The target is shikimate dehydrogenase from Enterobacterales.

Target sequence: MNELSIVSGKLQLLSIIGDPIAQVSAPLMINAAILEKQIPDTLMVPLHINSVGLQTAVNGLKCIQNFRGAIITMPHKQHALSLIDSASESAMAIGGCNVIRRNAQGQLHGDMLDGEGFVSSLLKRGFDVTGKRVYLAGTGGAGSAIAYAMAAKQVGELIGTVANSRW

Starting minibinder: RLRLSPKFLRRIYRIFREVGVSNPEKALDTAEVVEDSDGRLFVVFEVDDKIIIIESNSDESDILQ

Here is the predicted structure of the unmutated complex.
């Protein structure tokens, strides 16, 4: 990373948490955005945490006073929801969270933004779902988050087929 | 340039039939790949005032290079 900033003790820490973790692209993308926007003293690092260690790791993050937040990726989105202190209405309804943030008191708050991000990506590619009949054929947890976000965007009709999960 | 496996194409045509796509070949020309935050790939079509979103399976190599 030729443009990596010097890390000091002022660092505010972001992370992405998953298992496996080496394949994730978020640290490269987010750290590039941090640099471009000139956000000082901030870095995202990957944390490779298996299911056995997740509760201990999340409890530790509540104690790390310069930890600001994390992306939660597979397989931890459902389990993480039970380990945090509060969650958005969408995270509770969907049954999982993909982001957490730490407040000044060490409490973790979760949200589920996967579906909103997907709908935003559709719009960027010219697919406006407002008032349309939307047919969604997919699996499990991604389908649920997408369906929730579609309902929030006032699609005309949503029809889903899901092979091996509740839908 | 989007290349789809024969197995995935058969699934797409089955879904097009189920939802009543009038011109499947024209619908295929609208195909775009959209990635979610977990790296899952979806192939998206817009035709006949419908948006059709089909999750690909990387284990089945649905989307080819």
């Amino acid at each position: 990373m030729n443009e990596l900033s010097i890390v000091s003790g002022k660092l505010q820490l972001l992370s992405i948490i998953g298992d496996p973790i080496a394949q994730v692209s978020a640290p490269l993308m987010i750290n590039a955005a941090i640099l471009e926007k000139q956000i000082p003293d901030t870095l995202m690092v990957p944390l490779h945490i298996n299911s056995v260690g997740l509760q201990t790791a999340v409890n530790g993050l509540k104690c790390i006073q310069n930890f600001r937040g994390a992306i939660i990726t597979m397989p931890h989105k459902q389990h993480a929801l039970s380990l945090i202190d509060s969650a958005s209405e969408s995270a509770m309804a969907i049954g999982g969270c993909n982001v957490i943030r730490r407040n000044a008191q060490g409490q973790l708050h979760g949200d589920m933004l996967d579906g909103e991000g997907f709908v935003s990506s559709l719009l960027k590619r010219g697919f406006d779902v407002t008032g349309k009949r939307v047919y969604l054929a997919g699996t499990g947890g991604a389908g649920s988050a997408i369906a929730y976000a579609m309902a929030a965007k006032q699609v005309g009709e949503l029809i889903g087929t899901v092979a091996n999960s509740r839908w | 340039r989007l290349r789809l496996s024969p197995k995935f194409l058969r699934r797409i045509y089955r879904i097009f039939r189920e939802v009543g796509v009038s011109n499947p070949e024209k619908a295929l020309d609208t195909a775009e790949v959209v990635e979610d935050s977990d790296g899952r790939l979806f192939v998206v079509f817009e035709v006949d005032d419908k948006i059709i979103i089909i999750e690909s399976n990387s284990d089945e190599s649905d989307i080819l290079q």

Every structure and effect described here comes from a prediction model's assessment of the interface, not from measurement.

The first step is S37→K + F42→V. The binder's loop residue S37 hydrogen-bonds to target D114, and F42, on its second strand, rests against target F118 and I146. The pair is predicted to be very harmful, and no reliable complex emerges. Valine probably cannot fill the space of the ring, though the lysine may share the blame. The starting design remains the template.

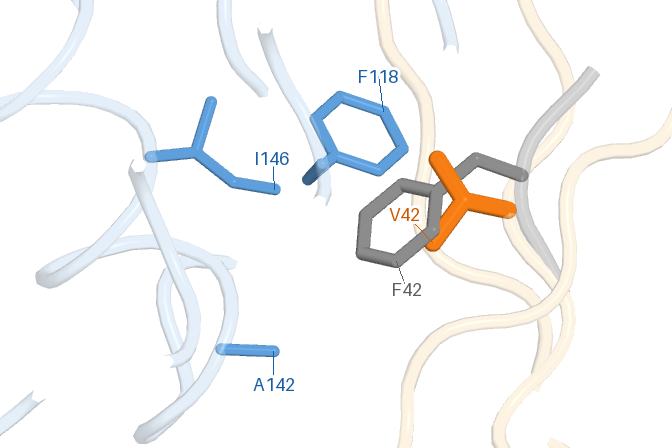
F42→V beside target F118, A142 and I146, with the old side chain gray, the new one orange and target residues blue. These views use one predicted model apiece and draw its polar contacts as dashes; the text follows the consensus of the predictions, so the two can differ.

Next comes I51→W + I53→V, on the third strand. Both isoleucines pair with the target's strand through backbone hydrogen bonds, while I51 contacts target F127, V129 and K132, and I53 contacts target F118 and L136. This too is predicted to be severely harmful, leaving the binder without a dependable placement. Tryptophan may crowd one site while valine underfills the other.

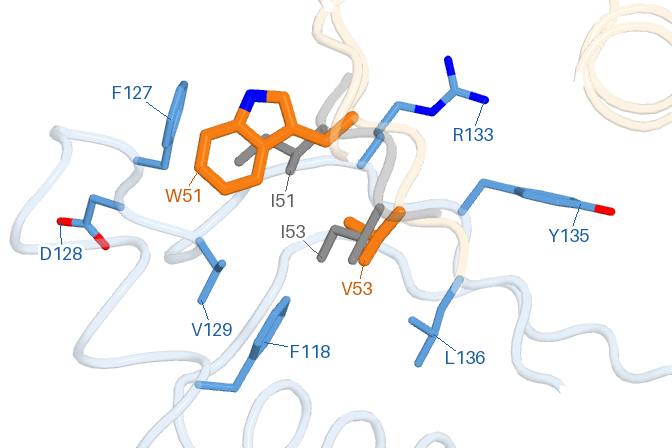
I51→W and I53→V among target F118, F127, V129, Y135 and L136.

In V34→L + E46→D + I51→E, first-strand V34 starts against target F118 and L122, E46 touches target F127 and forms a salt bridge with K132, and I51 lies in its largely nonpolar site. The prediction is strongly harmful, with no trustworthy arrangement to inspect. Putting a charge against the target's F127 and V129 is a plausible cause.

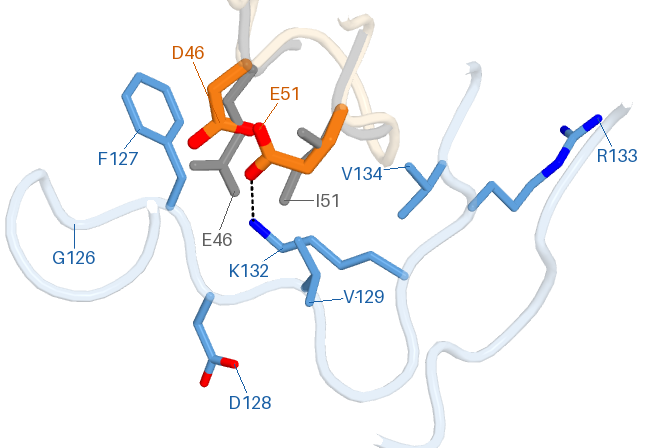
I51→E and E46→D near target F127, V129 and K132.

V34→W + E55→H changes the same valine along with third-strand E55, which pairs with the backbone of target A137, touches G138 and hydrogen-bonds to the T139 backbone. Again the substitutions are predicted to be very harmful, and the model cannot dock the binder with confidence. An indole may be too large for the valine's space, although histidine's part is unknown.

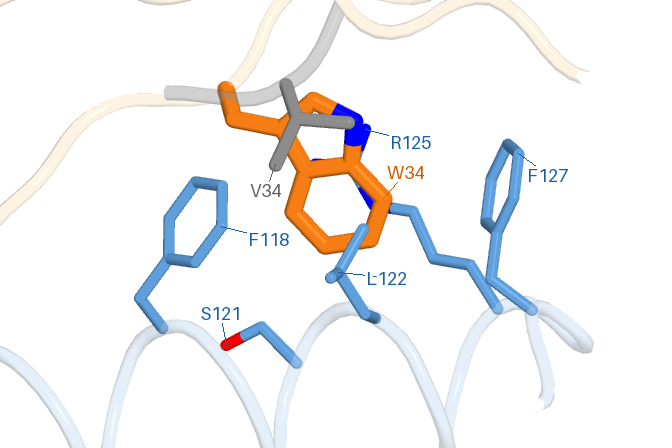
V34→W beside target F118, L122, R125 and F127.

The following step is E32→L + V33→G + E55→K. On the first strand, E32 leans on target F127 and the V33 backbone hydrogen-bonds to target R125; E55 holds the target's A137–T139 stretch. Together they are predicted to be harmful. L32 adds contact with R125 and G33 keeps the backbone bond, but K55 loses the bond to T139. Binder V34 and I51 also slip off target L122 and F127, respectively, perhaps because glycine loosens the sheet.

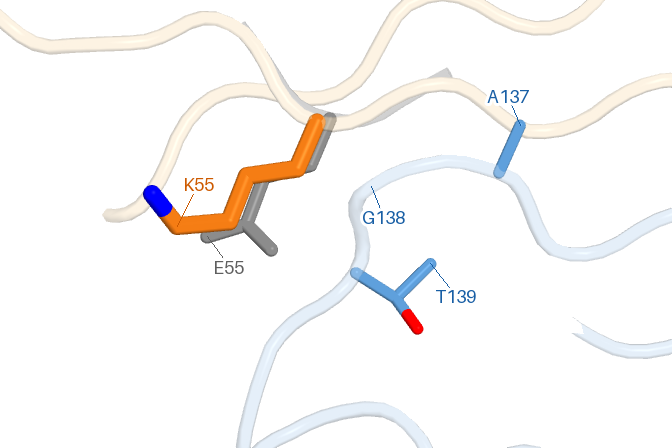
E55→K next to target A137, G138 and T139.

E32→R + F42→W replaces the glutamate on target F127 and the ring on target F118 and I146. This step is predicted to be helpful and becomes the template. R32 still touches F127, while W42 keeps both old partners and adds target L136, G138 and A142. Binder R40 leaves A142 and I51 leaves F127. Fuller occupation of a hydrophobic hollow is the likely benefit, though this pair alone cannot establish that.

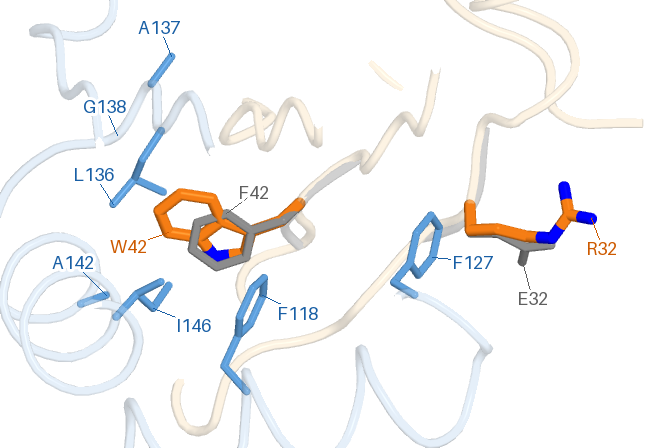
F42→W and E32→R with target F118, F127, L136, G138, A142 and I146.

Then comes I12→A + W42→F + I51→Q. Helical I12 has no stable target contact, W42 fills the hollow, and I51 touches target V129 and K132. The combination is predicted to be highly harmful. F42 retreats to F118 and I146, and Q51 keeps the strand pairing and adds a hydrogen bond to the backbone of target D128. That bond apparently cannot repay the lost hydrophobic bulk, and A12 might also weaken the binder's own core.

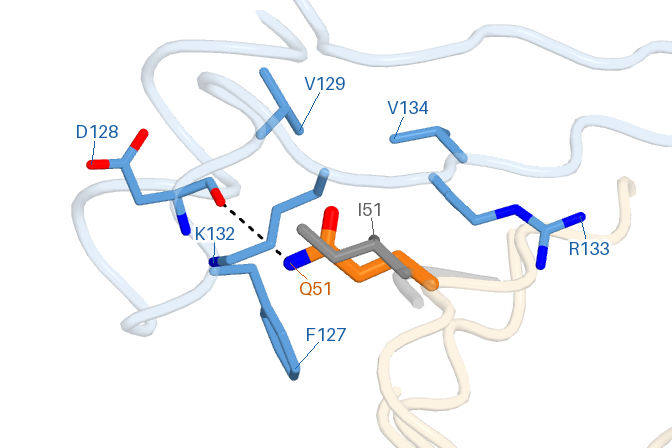
I51→Q near target D128, V129, K132 and R133.

R11→Y + S56→A involves peripheral residues: helical R11 only grazes target A137, and loop residue S56 has no lasting partner. The predicted effect is harmful. Y11 reaches target A163 and R166, and binder K7 now meets target W167, so the added contacts do not explain the decline.

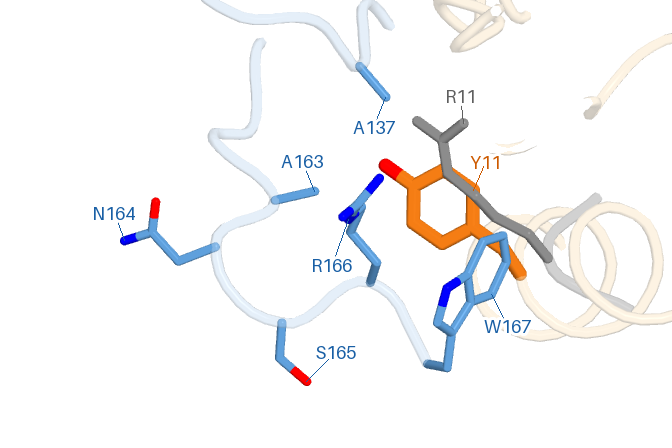
R11→Y with target A137, A163, R166 and W167.

V44→M + I53→Y + E55→P returns to the sheet. Second-strand V44 covers target L122 and F127, I53 meets target F118 and L136, and E55 pairs with target A137. These substitutions are predicted to be very harmful, and no credible complex forms. Two larger side chains may overfill the interface, and proline lacks the backbone NH used in strand pairing.

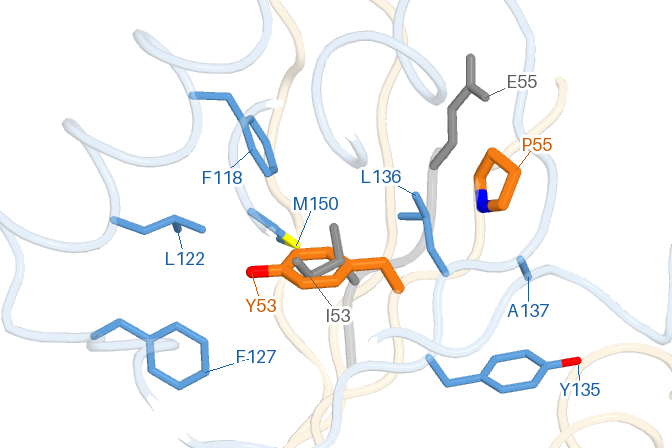
I53→Y and E55→P near target F118, L122, Y135, L136 and A137.

In D36→E + S37→T + I51→V, D36 brushes target F118 and A142, S37 bonds to target D114, and I51 contacts target V129 and K132. The result is predicted to be strongly harmful. E36 brings its negative charge close to D114, T37 switches to the backbone of target S25, and V51 no longer reaches V129. Binder R40 also approaches the like-charged target K77. Repulsion and thinner packing could both contribute.

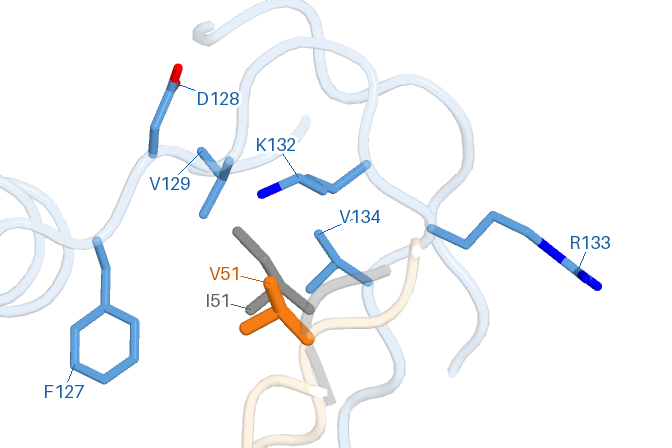
I51→V beside target F127, V129 and K132.

S5→T + E55→Q combines a loop serine lacking steady target contact with the glutamate on target A137–T139. It is predicted to be helpful, and both substitutions enter the template. T5 stays clear of the target, and Q55 retains every contact of the glutamate. Binder S37 gains a bond to target K77, and W42 reaches target G143. A neutral amide may offer the same hydrogen bonds at a lower desolvation cost, though a contribution from T5 is not excluded.

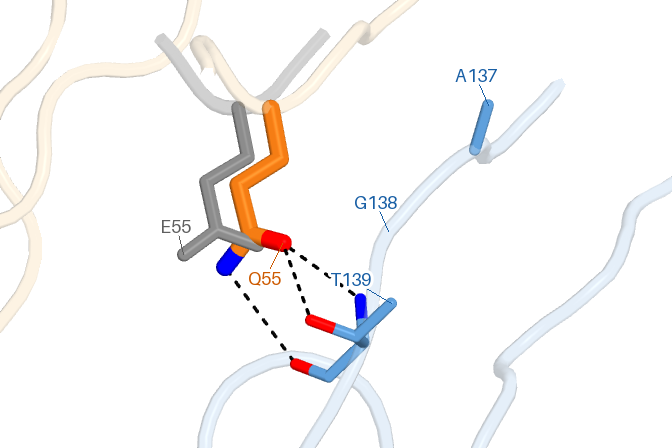
E55→Q against target A137, G138 and T139.

With E35→Q + I53→P, the first residue just skims target F118, while the second contacts F118 and L136 and pairs with the backbones of target Y135 and A137. The step is predicted to be very harmful. Q35 remains marginal. P53 keeps its hydrophobic partners and adds target V134, but loses the bond to Y135, as expected without an NH. That gap in the shared sheet is the likeliest cause.

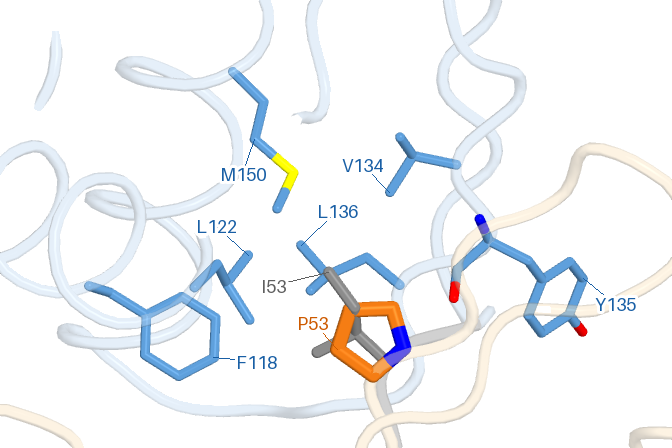
I53→P among target F118, V134, Y135 and L136.

E35→K + S37→G + E46→A alters the glutamate skimming target F118, the serine bonded to target K77 and D114, and the glutamate that touches target F127 and bridges to K132. The trio is predicted to be helpful and is carried forward as the template. K35 remains peripheral, G37 gives up both hydrogen bonds, and A46 keeps F127 but loses the salt bridge. The contacts offer no explanation for the gain, but those polar links are evidently dispensable here.

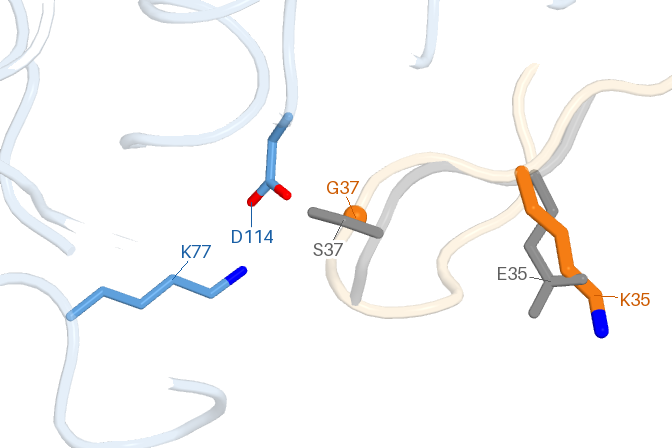
S37→G and E35→K with target K77 and D114.

R11→K + R32→E changes one arginine grazing target A137 and another lying on target F127. This is predicted to be harmless, with no real gain, so the template stands. K11 has no steady partner, E32 still touches F127, and binder W42 regains target A142. Either charge seems acceptable at position 32, which points to W42 as the source of the earlier improvement.

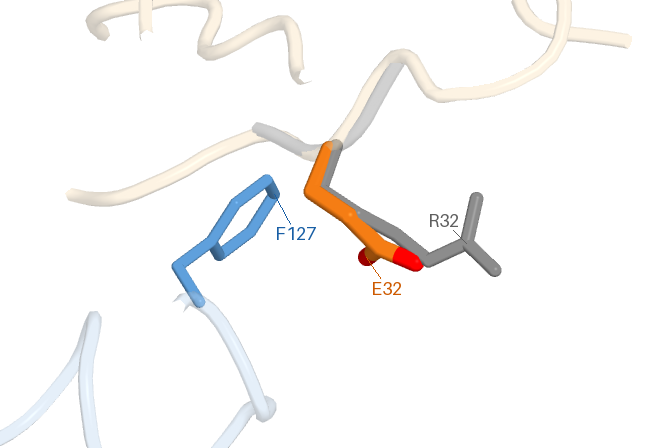
R32→E beside target F127.

In K7→R + D49→N, helical K7 has no consistent target contact, and loop residue D49 touches target R133 and pairs with its backbone. The predicted effect is neutral, and neither substitution is kept. R7 stays off the target, while N49 shifts toward target K132 and preserves the backbone bond, which probably matters more than the charge.

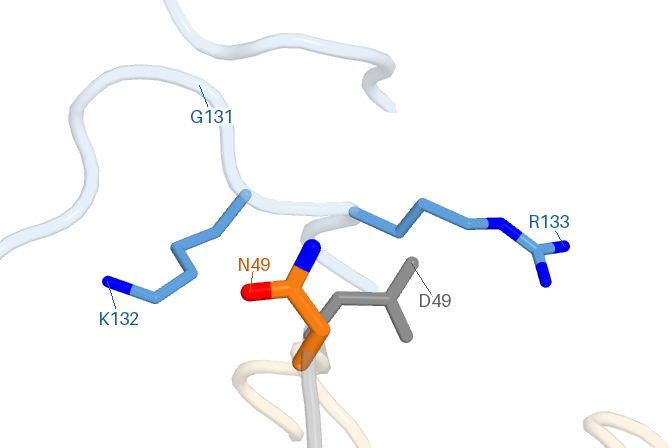
D49→N near target G131, K132 and R133.

R32→L + D36→E replaces the arginine on target F127 and the aspartate now resting on target A142. It is predicted to be severely harmful, with no reliable placement of the binder. E36 may again approach target D114, but L32 has also appeared in a harmful step, so the two cannot be separated.

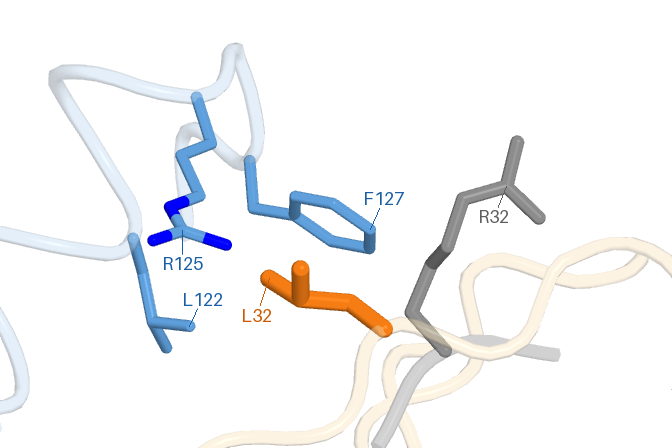
R32→L with target L122, R125 and F127.

The best design is therefore the template carrying S5→T + E32→R + E35→K + S37→G + F42→W + E46→A + E55→Q. Its interface is confidently modelled and predicted to be far better than the starting one.

Final minibinder: RLRLTPKFLRRIYRIFREVGVSNPEKALDTARVVKDGDGRLWVVFAVDDKIIIIQSNSDESDILQ

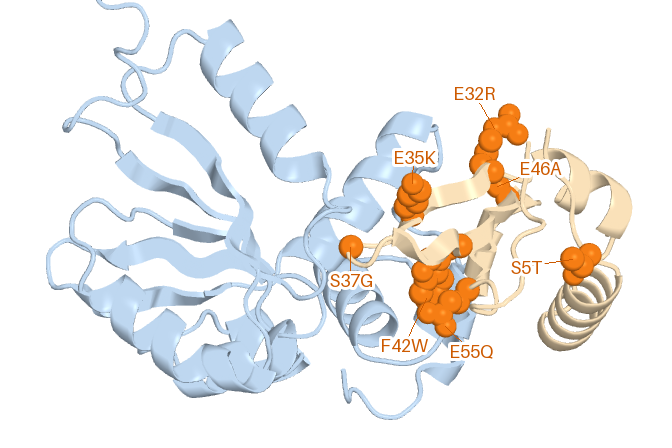
The final complex, with the target pale blue, the binder pale orange and side chains that differ from the start as orange spheres.

The predictions favor a binder that extends the target's sheet, with unbroken backbone pairing from binder positions 49, 51, 53 and 55 to target R133, Y135 and A137. They favor tryptophan at binder position 42, in the hollow lined by target F118, L136, G138, G143 and I146, and a neutral hydrogen-bonding glutamine at 55 beside target T139. Binder V34, V44, I51 and I53 cover the target's hydrophobic face around F118, L122, F127 and V129. These are best left as mid-sized branched residues, since every step changing one is predicted to be harmful, albeit always alongside other substitutions.

The rim is more forgiving, accepting either charge at binder position 32, glycine at 37, alanine at 46 and asparagine at 49. The predictions argue against proline in the pairing strand, polar residues at 51, a small side chain at 42, and a longer acid at 36 that reaches toward target D114.